# Fitting a minibinder to a mixed surface on NusG

This site poses a problem of mixed chemistry. Aromatic and aliphatic side chains lie beside charged ones, so a binder has to cover oily surface without burying polar groups that lack partners. The target is the transcription termination/antitermination protein NusG from an unclassified Mesorhizobium, possibly just one domain of it. Every structure and outcome here is a computational prediction, not a laboratory measurement.

The target sequence: MSAPQNDNRGDWYIVSCHPHAERQACAEIAALGQTVYLPSLRKEFHHRRYRKWIRQHYPLWPGYLLVLASEHWSRVLDCQHVTRVLRSQTYAGAGMPIAIHDADVQAIRLAQDTGQFDEMRVDRATVKPGDRLKLHEGALTGQAGTVESLGDARIVLLINAMGRELRTVVPVERVVG

The starting minibinder, 63 residues long: QKEFQEFLSVFFKLFREASKGKKKNKEFFKELQSEIERFEKEGKISKSSAEFLKNLLKDFFSQ

Computed backbone of the complex, before any changes:
């Protein structure tokens, strides 16, 4: 039985891979001639010793890739770093591969291309009350907060942690947005 | 479209935080699933989008 491809033409499947092997899996899939997309984001980190920002790229979903539902898509399952395709669950076990409409994939791509997933340095001059920023250093690293107000060298963030609202004051170098 | 992109941004940030942790929290999973279903019912995301996000969550938390 061919043809989930015909029913899902132009749609995408979700393929999993080993952690940290996303780019290798992506390269293997592309080498088969299959269309693959690794949703990604950029993060910037401040190195005080060198007084510069370093930019790095990360998978948006660690361990997951999107593959276009083309005629021979299932060949990707033979790739060394690919583990499986995500399938619906049925009473009889694993069902058909889960299809994502191309429009949704393109919305993800647009969000990536316009930086909506990124955690980049902030320019203090552009920071406004209401902005969402994430702490990048210190005890609250990883917490996101809303800008309440701005001082000359510091930003006041409201952070919701563990059901509590915390008000914290941080230098601009400690946040990414 | 804007509401969908904003929802995706929050969803993926939460998903990435859960991926870093060694504990997988069933209450957190249920909350995310409920938010997906609520957005679908309000017409802010499509049924197909809701299904793929729920299945991504199921796969992540079944490991």
């Amino acid at each position: 039985m061919s043809a989930p491809q015909n029913d899902n033409r132009g749609d995408w499947y979700i393929v999993s891979c080993h952690p940290h092997a996303e780019r290798q899996a992506c390269a293997e899939i592309a080498a088969l001639g299959q269309t693959v997309y690794l949703p990604s984001l950029r993060k910037e980190f401040h190195h005080r010793r060198y007084r510069k920002w370093i930019r790095q790229h990360y998978p948006l979903w660690p361990g997951y890739l999107l593959v276009l539902a083309s005629e021979h898509w299932s060949r990707v399952l033979d790739c060394q770093h690919v583990t499986r395709v995500l399938r619906s669950q049925t009473y009889a076990g694993a069902g058909m591969p889960i299809a994502i409409h191309d429009a949704d994939v393109q919305a993800i791509r647009l969000a990536q291309d316009t930086g909506q997933f990124d955690e980049m340095r902030v320019d203090r001059a552009t920071v406004k009350p209401g902005d969402r920023l994430k702490l990048h250093e210190g005890a609250l690293t990883g917490q996101a907060g809303t800008v309440e107000s701005l001082g000359d060298a510091r930003i006041v963030l409201l952070i919701n942690a563990m059901g509590r609202e915390l008000r914290t004051v941080v230098p601009v170098e400690r946040v990414v947005g | 479209q804007k509401e969908f992109q904003e929802f995706l941004s929050v969803f993926f940030k939460l998903f990435r935080e859960a991926s870093k942790g060694k504990k997988k929290n069933k209450e957190f999973f249920k909350e995310l699933q409920s938010e997906i279903e609520r957005f679908e019912k309000e017409g802010k995301i499509s049924k197909s989008s809701a299904e793929f996000l729920k299945n991504l969550l199921k796969d992540f938390f079944s490991q």

The binder meets the target through helices 1 and 3. Each variant is built on the incumbent, the best design so far, and compared with it.

## The Asp104 helix and the Leu60 loop

The first variant, S49L, leaves predicted binding about the same. The binder's Ser49 hydrogen-bonds to the target's Asp104, whereas leucine only rests against it. The binder's Ser46 picks up a bond to that aspartate, which may compensate. The starting design remains the incumbent.

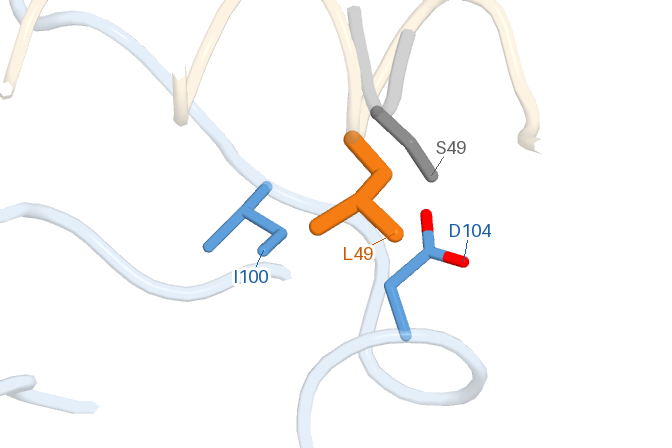
S49L beside the target's Ile100 and Asp104, with the old side chain gray, the new one orange and target residues blue. Each close-up shows one of several predicted models, with close polar atoms joined by dashes; some don't hold up in repeat predictions, and the text doesn't count them.

R16M with Q63K is computed to be unfavorable. The binder's Arg16 lies along the target's Leu41 and Leu60, while methionine reaches only Pro62. The binder's Lys63 keeps the glutamine's hydrogen bond to target Tyr64 but brings positive charge near target Arg84. Lost packing or new repulsion could be responsible, and neither replacement is kept.

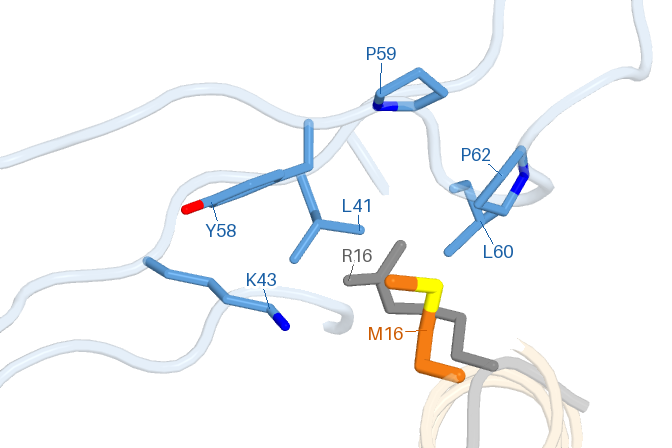
R16M with the target's Leu41, Lys43, Leu60 and Pro62.

Q5I is predicted to strengthen binding. The binder's Gln5 hydrogen-bonds to the target's Gln116; isoleucine gives that up and settles among the target's Ala107, Ile108, Ala111 and Phe117. Covering this nonpolar patch seems to be worth more than an exposed hydrogen bond, for which water competes. This variant becomes the incumbent.

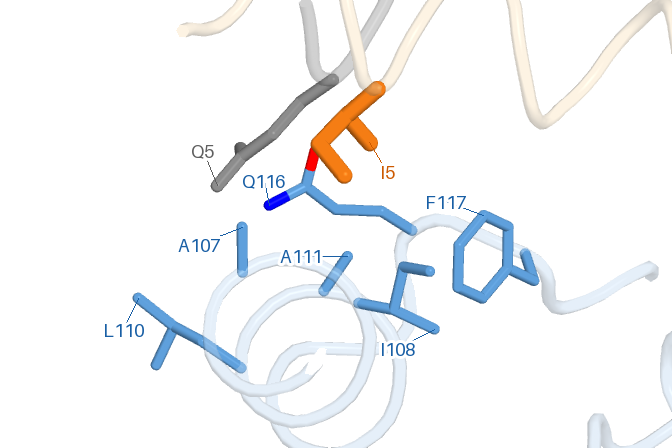
Q5I among the target's Ala107, Ile108, Ala111, Gln116 and Phe117.

With R16I and S49H, the modelled interaction gets weaker. In the incumbent, the binder's Arg16 lies against the target's Leu41, Leu60 and Pro62, hydrogen-bonds to the Leu60 backbone and forms a salt bridge with Glu119. Isoleucine retains only Pro62. Since the binder's His49 still bonds to target Asp104, losing the arginine is the likelier cause, even though it sits near the target's positive Lys43. The pair is dropped.

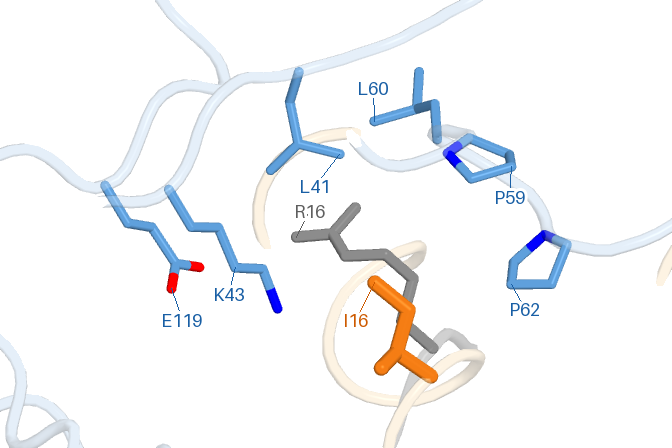
R16I with the target's Leu41, Lys43, Leu60, Pro62 and Glu119.

S49L, now on the Ile5 background, makes no appreciable difference to the calculation. Leucine again trades the hydrogen bond to target Asp104 for simple contact, and nearby packing reshuffles. That bond appears dispensable, and the incumbent stands.

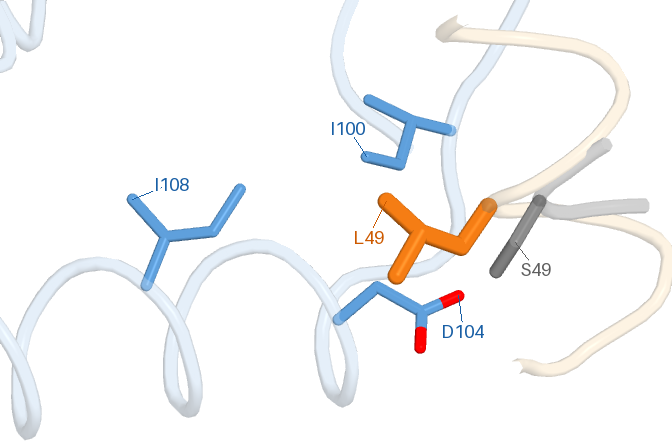
S49L near the target's Ile100, Asp104 and Ile108.

## Around the target's His101, Ile108 and Trp61

F12G with S48H is favored by the calculation. The binder's Ser48 hydrogen-bonds to target His101; histidine does so too, while also bonding to the backbone of Ala99 and His101 and lying against Ile100. Binder Gly12 hardly reaches the target's Leu60 and Trp61, which phenylalanine covered, but the binder's Phe11 now meets Trp61. The gain could come from the histidine, from relieved crowding, or from both. Both replacements enter the incumbent.

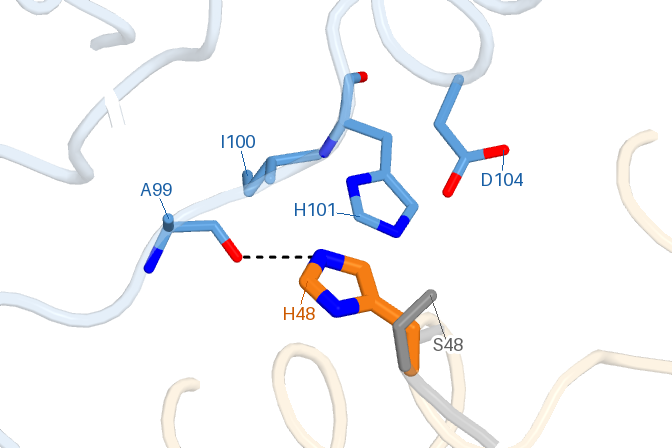
S48H beside the target's Ala99, Ile100, His101 and Asp104.

F4E is predicted to weaken binding. The binder's Phe4 rests on the target's Asp104 and Ile108, whereas glutamate finds no lasting partner. An acid is plausibly a poor match for a carboxylate and a hydrocarbon, and the binder's Ile5 and Leu8 lose packing as well. Phe4 stays.

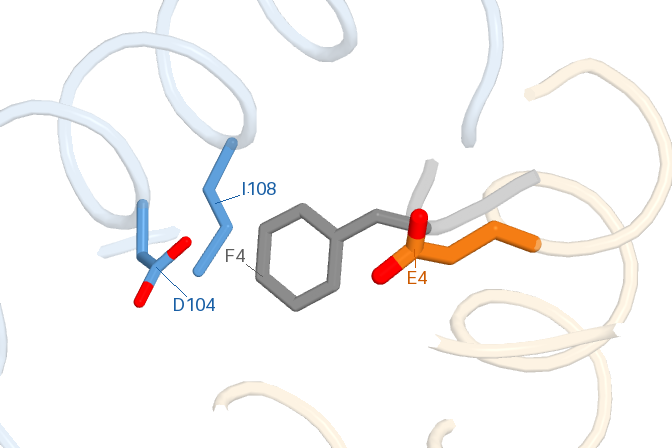
F4E with the target's Asp104 and Ile108.

The variant carrying F4Q and K58R is less likely to bind, by the model. Binder Gln4 only grazes target Asp104 and leaves Ile108. Binder Arg58 just brushes target Gln89, where lysine had no regular contact. Glutamine is neutral, so the two results at position 4 suggest that losing the ring matters beyond any charge effect, though K58R may contribute here. Neither is carried forward.

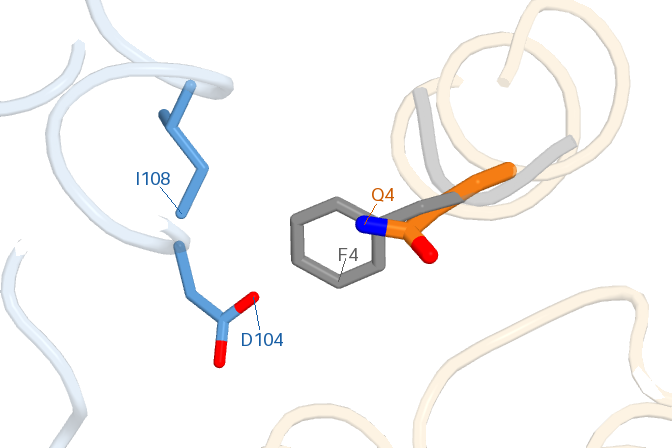
F4Q with the target's Asp104 and Ile108.

F15Y is disfavored by the calculation. The binder's Phe15 nestles against the target's Trp61, Pro62 and Tyr64. Tyrosine loses Pro62, and its hydroxyl gains no hydrogen bond to the target. The extra oxygen may sit awkwardly in this largely nonpolar spot, and phenylalanine is retained.

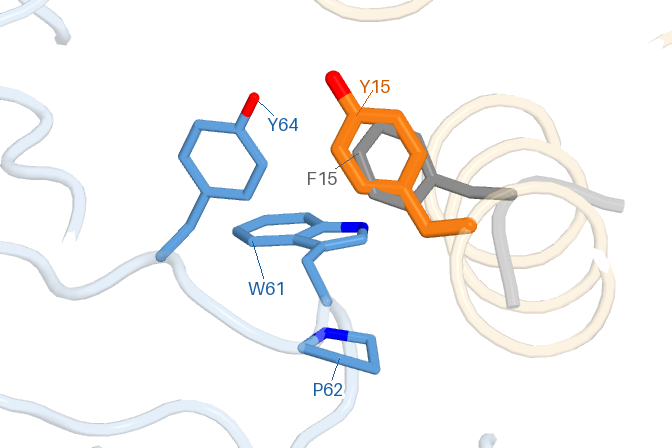
F15Y against the target's Trp61, Pro62 and Tyr64.

L8Y with G12F is computed to be strongly unfavorable. Binder Tyr8 touches target Ile108, as leucine did, and the restored Phe12 reaches the target's Leu60, Trp61, Ile108 and Phe117. Meanwhile the binder's Phe11 leaves Trp61, and Arg16 loses its bond to the Leu60 backbone. Two large rings a helical turn apart may crowd the interface, so added contact need not mean a better fit. The incumbent is unchanged.

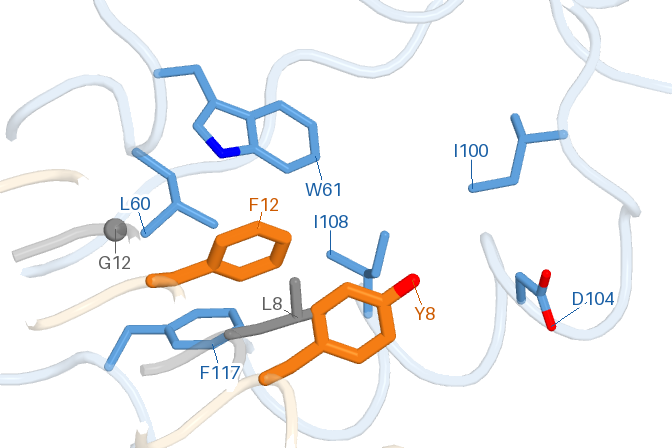
G12F and L8Y with the target's Leu60, Trp61, Ile108 and Phe117.

## The surface from Ile100 to Tyr64

With F52D and N55S, the modelled interaction gets much weaker. The binder's Phe52 lies on target Ile100, and aspartate puts a charge against both Ile98 and Ile100. Binder Ser55 keeps the asparagine's contact with Ile98. Stripping water from a carboxylate beside hydrocarbon is costly, which makes F52D the stronger suspect. Both are discarded.

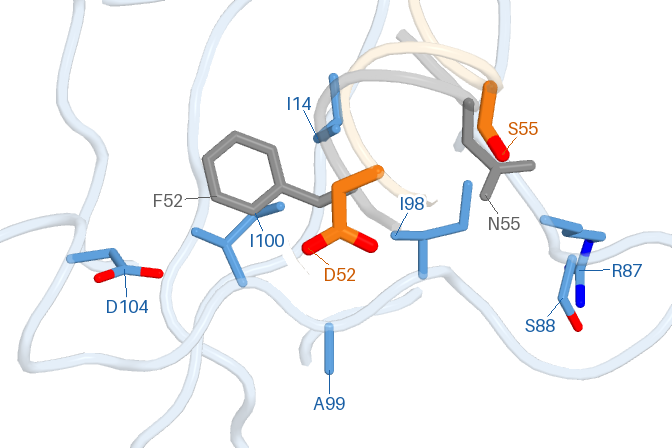
F52D and N55S near the target's Ile14, Ile98, Ile100 and Asp104.

I5V with H48F is predicted to weaken binding greatly. The shorter binder Val5 keeps the target's Ala111 and Gln116 but loses Ala107 and Phe117. Binder Phe48 covers the target's Ala99, Ile100 and His101, yet cannot make the histidine's hydrogen bonds. Either loss could matter, and Ile5 and His48 remain.

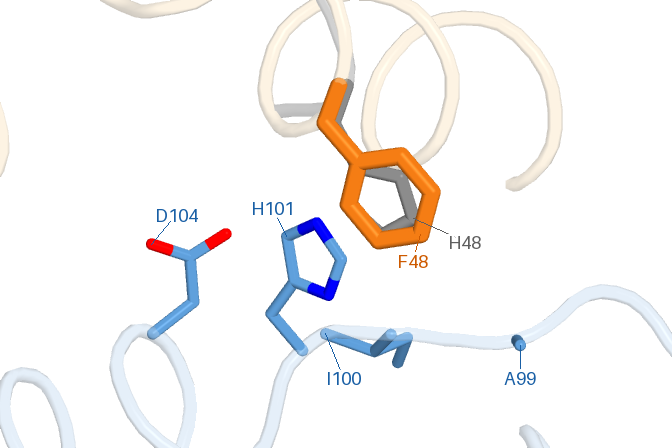
H48F beside the target's Ala99, Ile100, His101 and Asp104.

N55L with D59W is heavily disfavored by the calculation. In the incumbent, binder Asn55 touches target Ile98, while binder Asp59 hydrogen-bonds to Tyr64, lies against Leu86 and forms a salt bridge with Arg84. The model cannot place this variant reliably, so its new contacts are unknown. Swapping a well-paired acid for a bulky ring is a plausible cause, and the variant is set aside.

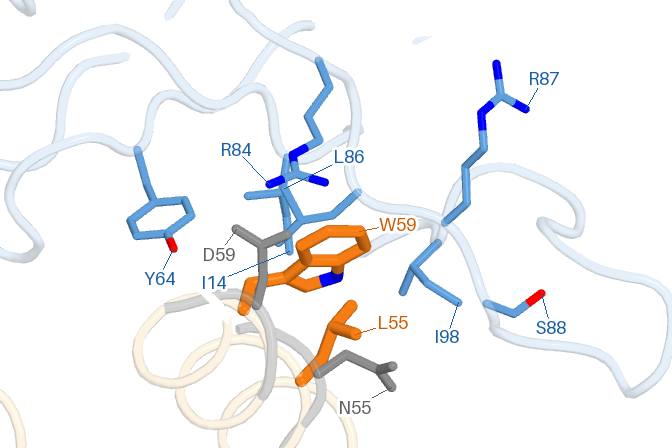
D59W and N55L with the target's Tyr64, Arg84, Leu86 and Ile98.

N55A with F60V is computed to be favorable. Binder Ala55 only skims the target's Leu86 and Ile98, where asparagine lay against Ile98. Binder Val60 preserves both the packing and the main-chain hydrogen bond that phenylalanine made with target Tyr64. The binder's Leu56 now reaches target Ile14, and Leu8 reaches Phe117. Smaller side chains may let the helices seat better, though neither replacement can be credited alone. This is the new incumbent.

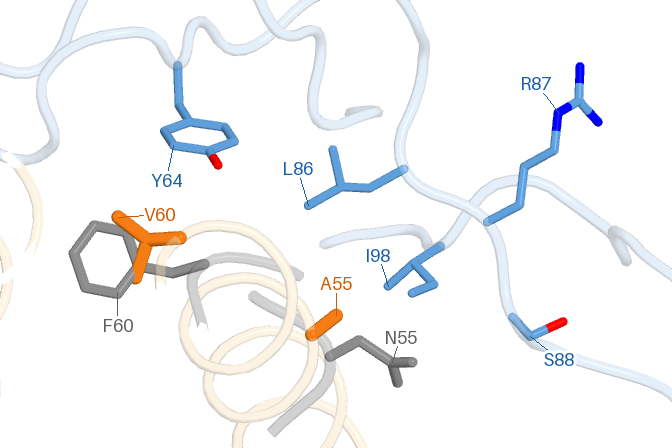
N55A and F60V with the target's Tyr64, Leu86 and Ile98.

## The aromatic center and its charged borders

The variant with L8D and F52W is far less likely to bind, by the model. Binder Asp8 keeps target Phe117 but loses the leucine's contact with Ile108. Binder Trp52 extends from target Ile100 to Trp61 and Ile108 and hydrogen-bonds to Asp104. A charge in the nonpolar patch may outweigh these additions, or the larger ring may itself disturb the fit. Neither is adopted.

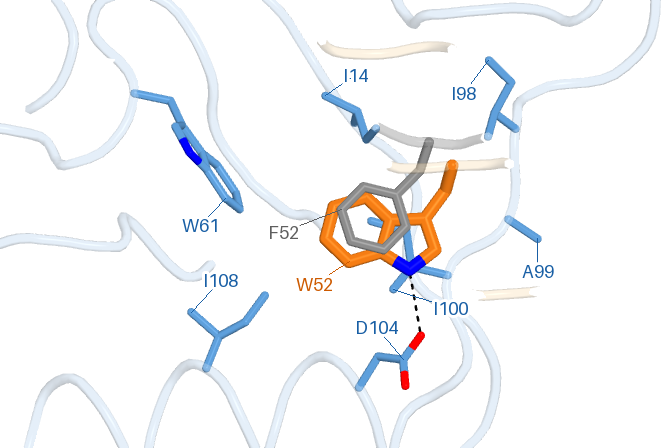
F52W with the target's Trp61, Ile100, Asp104 and Ile108.

F15Y with D59S is predicted to weaken binding sharply. Binder Tyr15 keeps the phenylalanine's neighbors this time and hydrogen-bonds to the backbone of target Pro62. Binder Ser59 bonds to the target's Tyr64 and Arg84 but cannot form a salt bridge. F15Y alone was unfavorable on an earlier incumbent, and the larger drop here suggests that the charge at position 59 also matters. The incumbent holds.

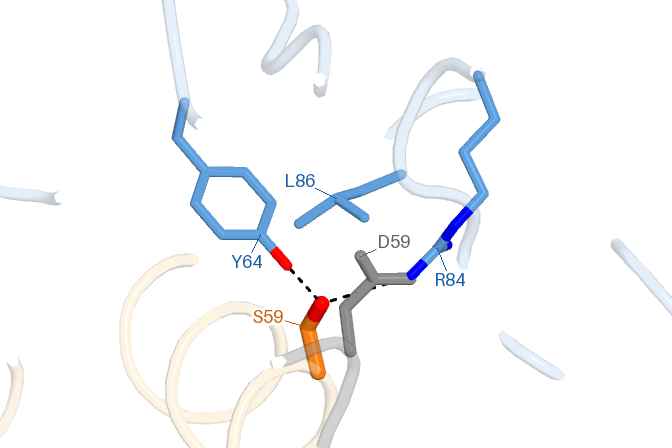
D59S with the target's Tyr64, Arg84 and Leu86.

K13Y with A55Y is disfavored by the calculation. The binder's Lys13 forms a salt bridge with target Glu119; tyrosine instead lies against Glu119, Thr141 and Gly142 and bonds to the His136 backbone. Binder Tyr55 presses on the target's Tyr64 and Leu86, filling more space than alanine. The whole binder shifts, and its Phe4 and Ile5 lose contacts, so the new interactions may come at the expense of established ones. Both replacements are left out.

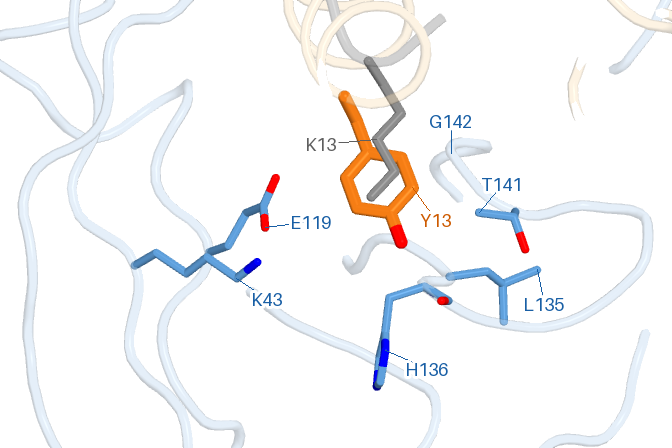
K13Y with the target's Glu119, His136, Thr141 and Gly142.

## What this target wants from a binder

The best design overall carries Q5I, F12G, S48H, N55A and F60V. It is computed to be far more favorable than the start, and its interface is predicted with confidence.

Its sequence: QKEFIEFLSVFGKLFREASKGKKKNKEFFKELQSEIERFEKEGKISKHSAEFLKALLKDVFSQ

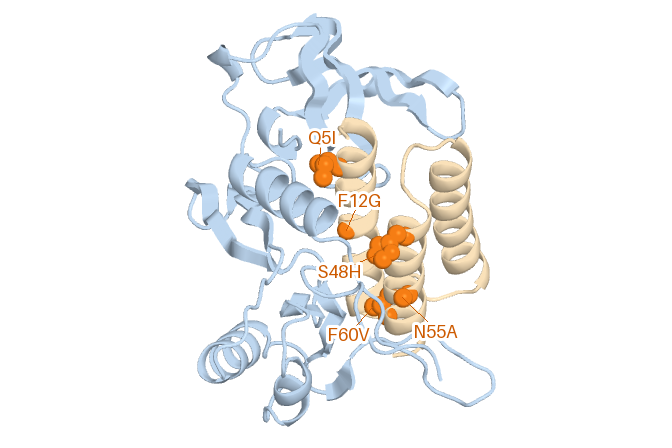
The final complex, with the target pale blue, the binder pale orange and side chains that differ from the start as orange spheres.

The predictions favor a nonpolar center. On helix 1, the binder's Phe4, Ile5 and Leu8 cover the target's surface from Asp104 to Phe117, and Phe15 meets Trp61, Pro62 and Tyr64. On helix 3, Phe52 and Leu56 cover the target's Ile100, Ile14 and Trp61. Ile5, Phe4 and Phe15 have the clearest support, because each is tested by a lone replacement.

At the borders, the model prefers polar side chains with specific partners: binder His48 for the target's Ala99 and His101 backbone, Asp59 for Arg84 and Tyr64, and Arg16 and Lys13 for Glu119. Small residues at binder positions 12, 55 and 60 accompany the computed gains. These preferences all rest on paired replacements and are less certain. Position 49 accepts serine or leucine about equally.

The calculations argue against acids at binder positions 4, 8 and 52, a hydroxyl on the ring at 15, and large rings together at 8 and 12. They also caution against giving up the border salt bridges in exchange for bulk.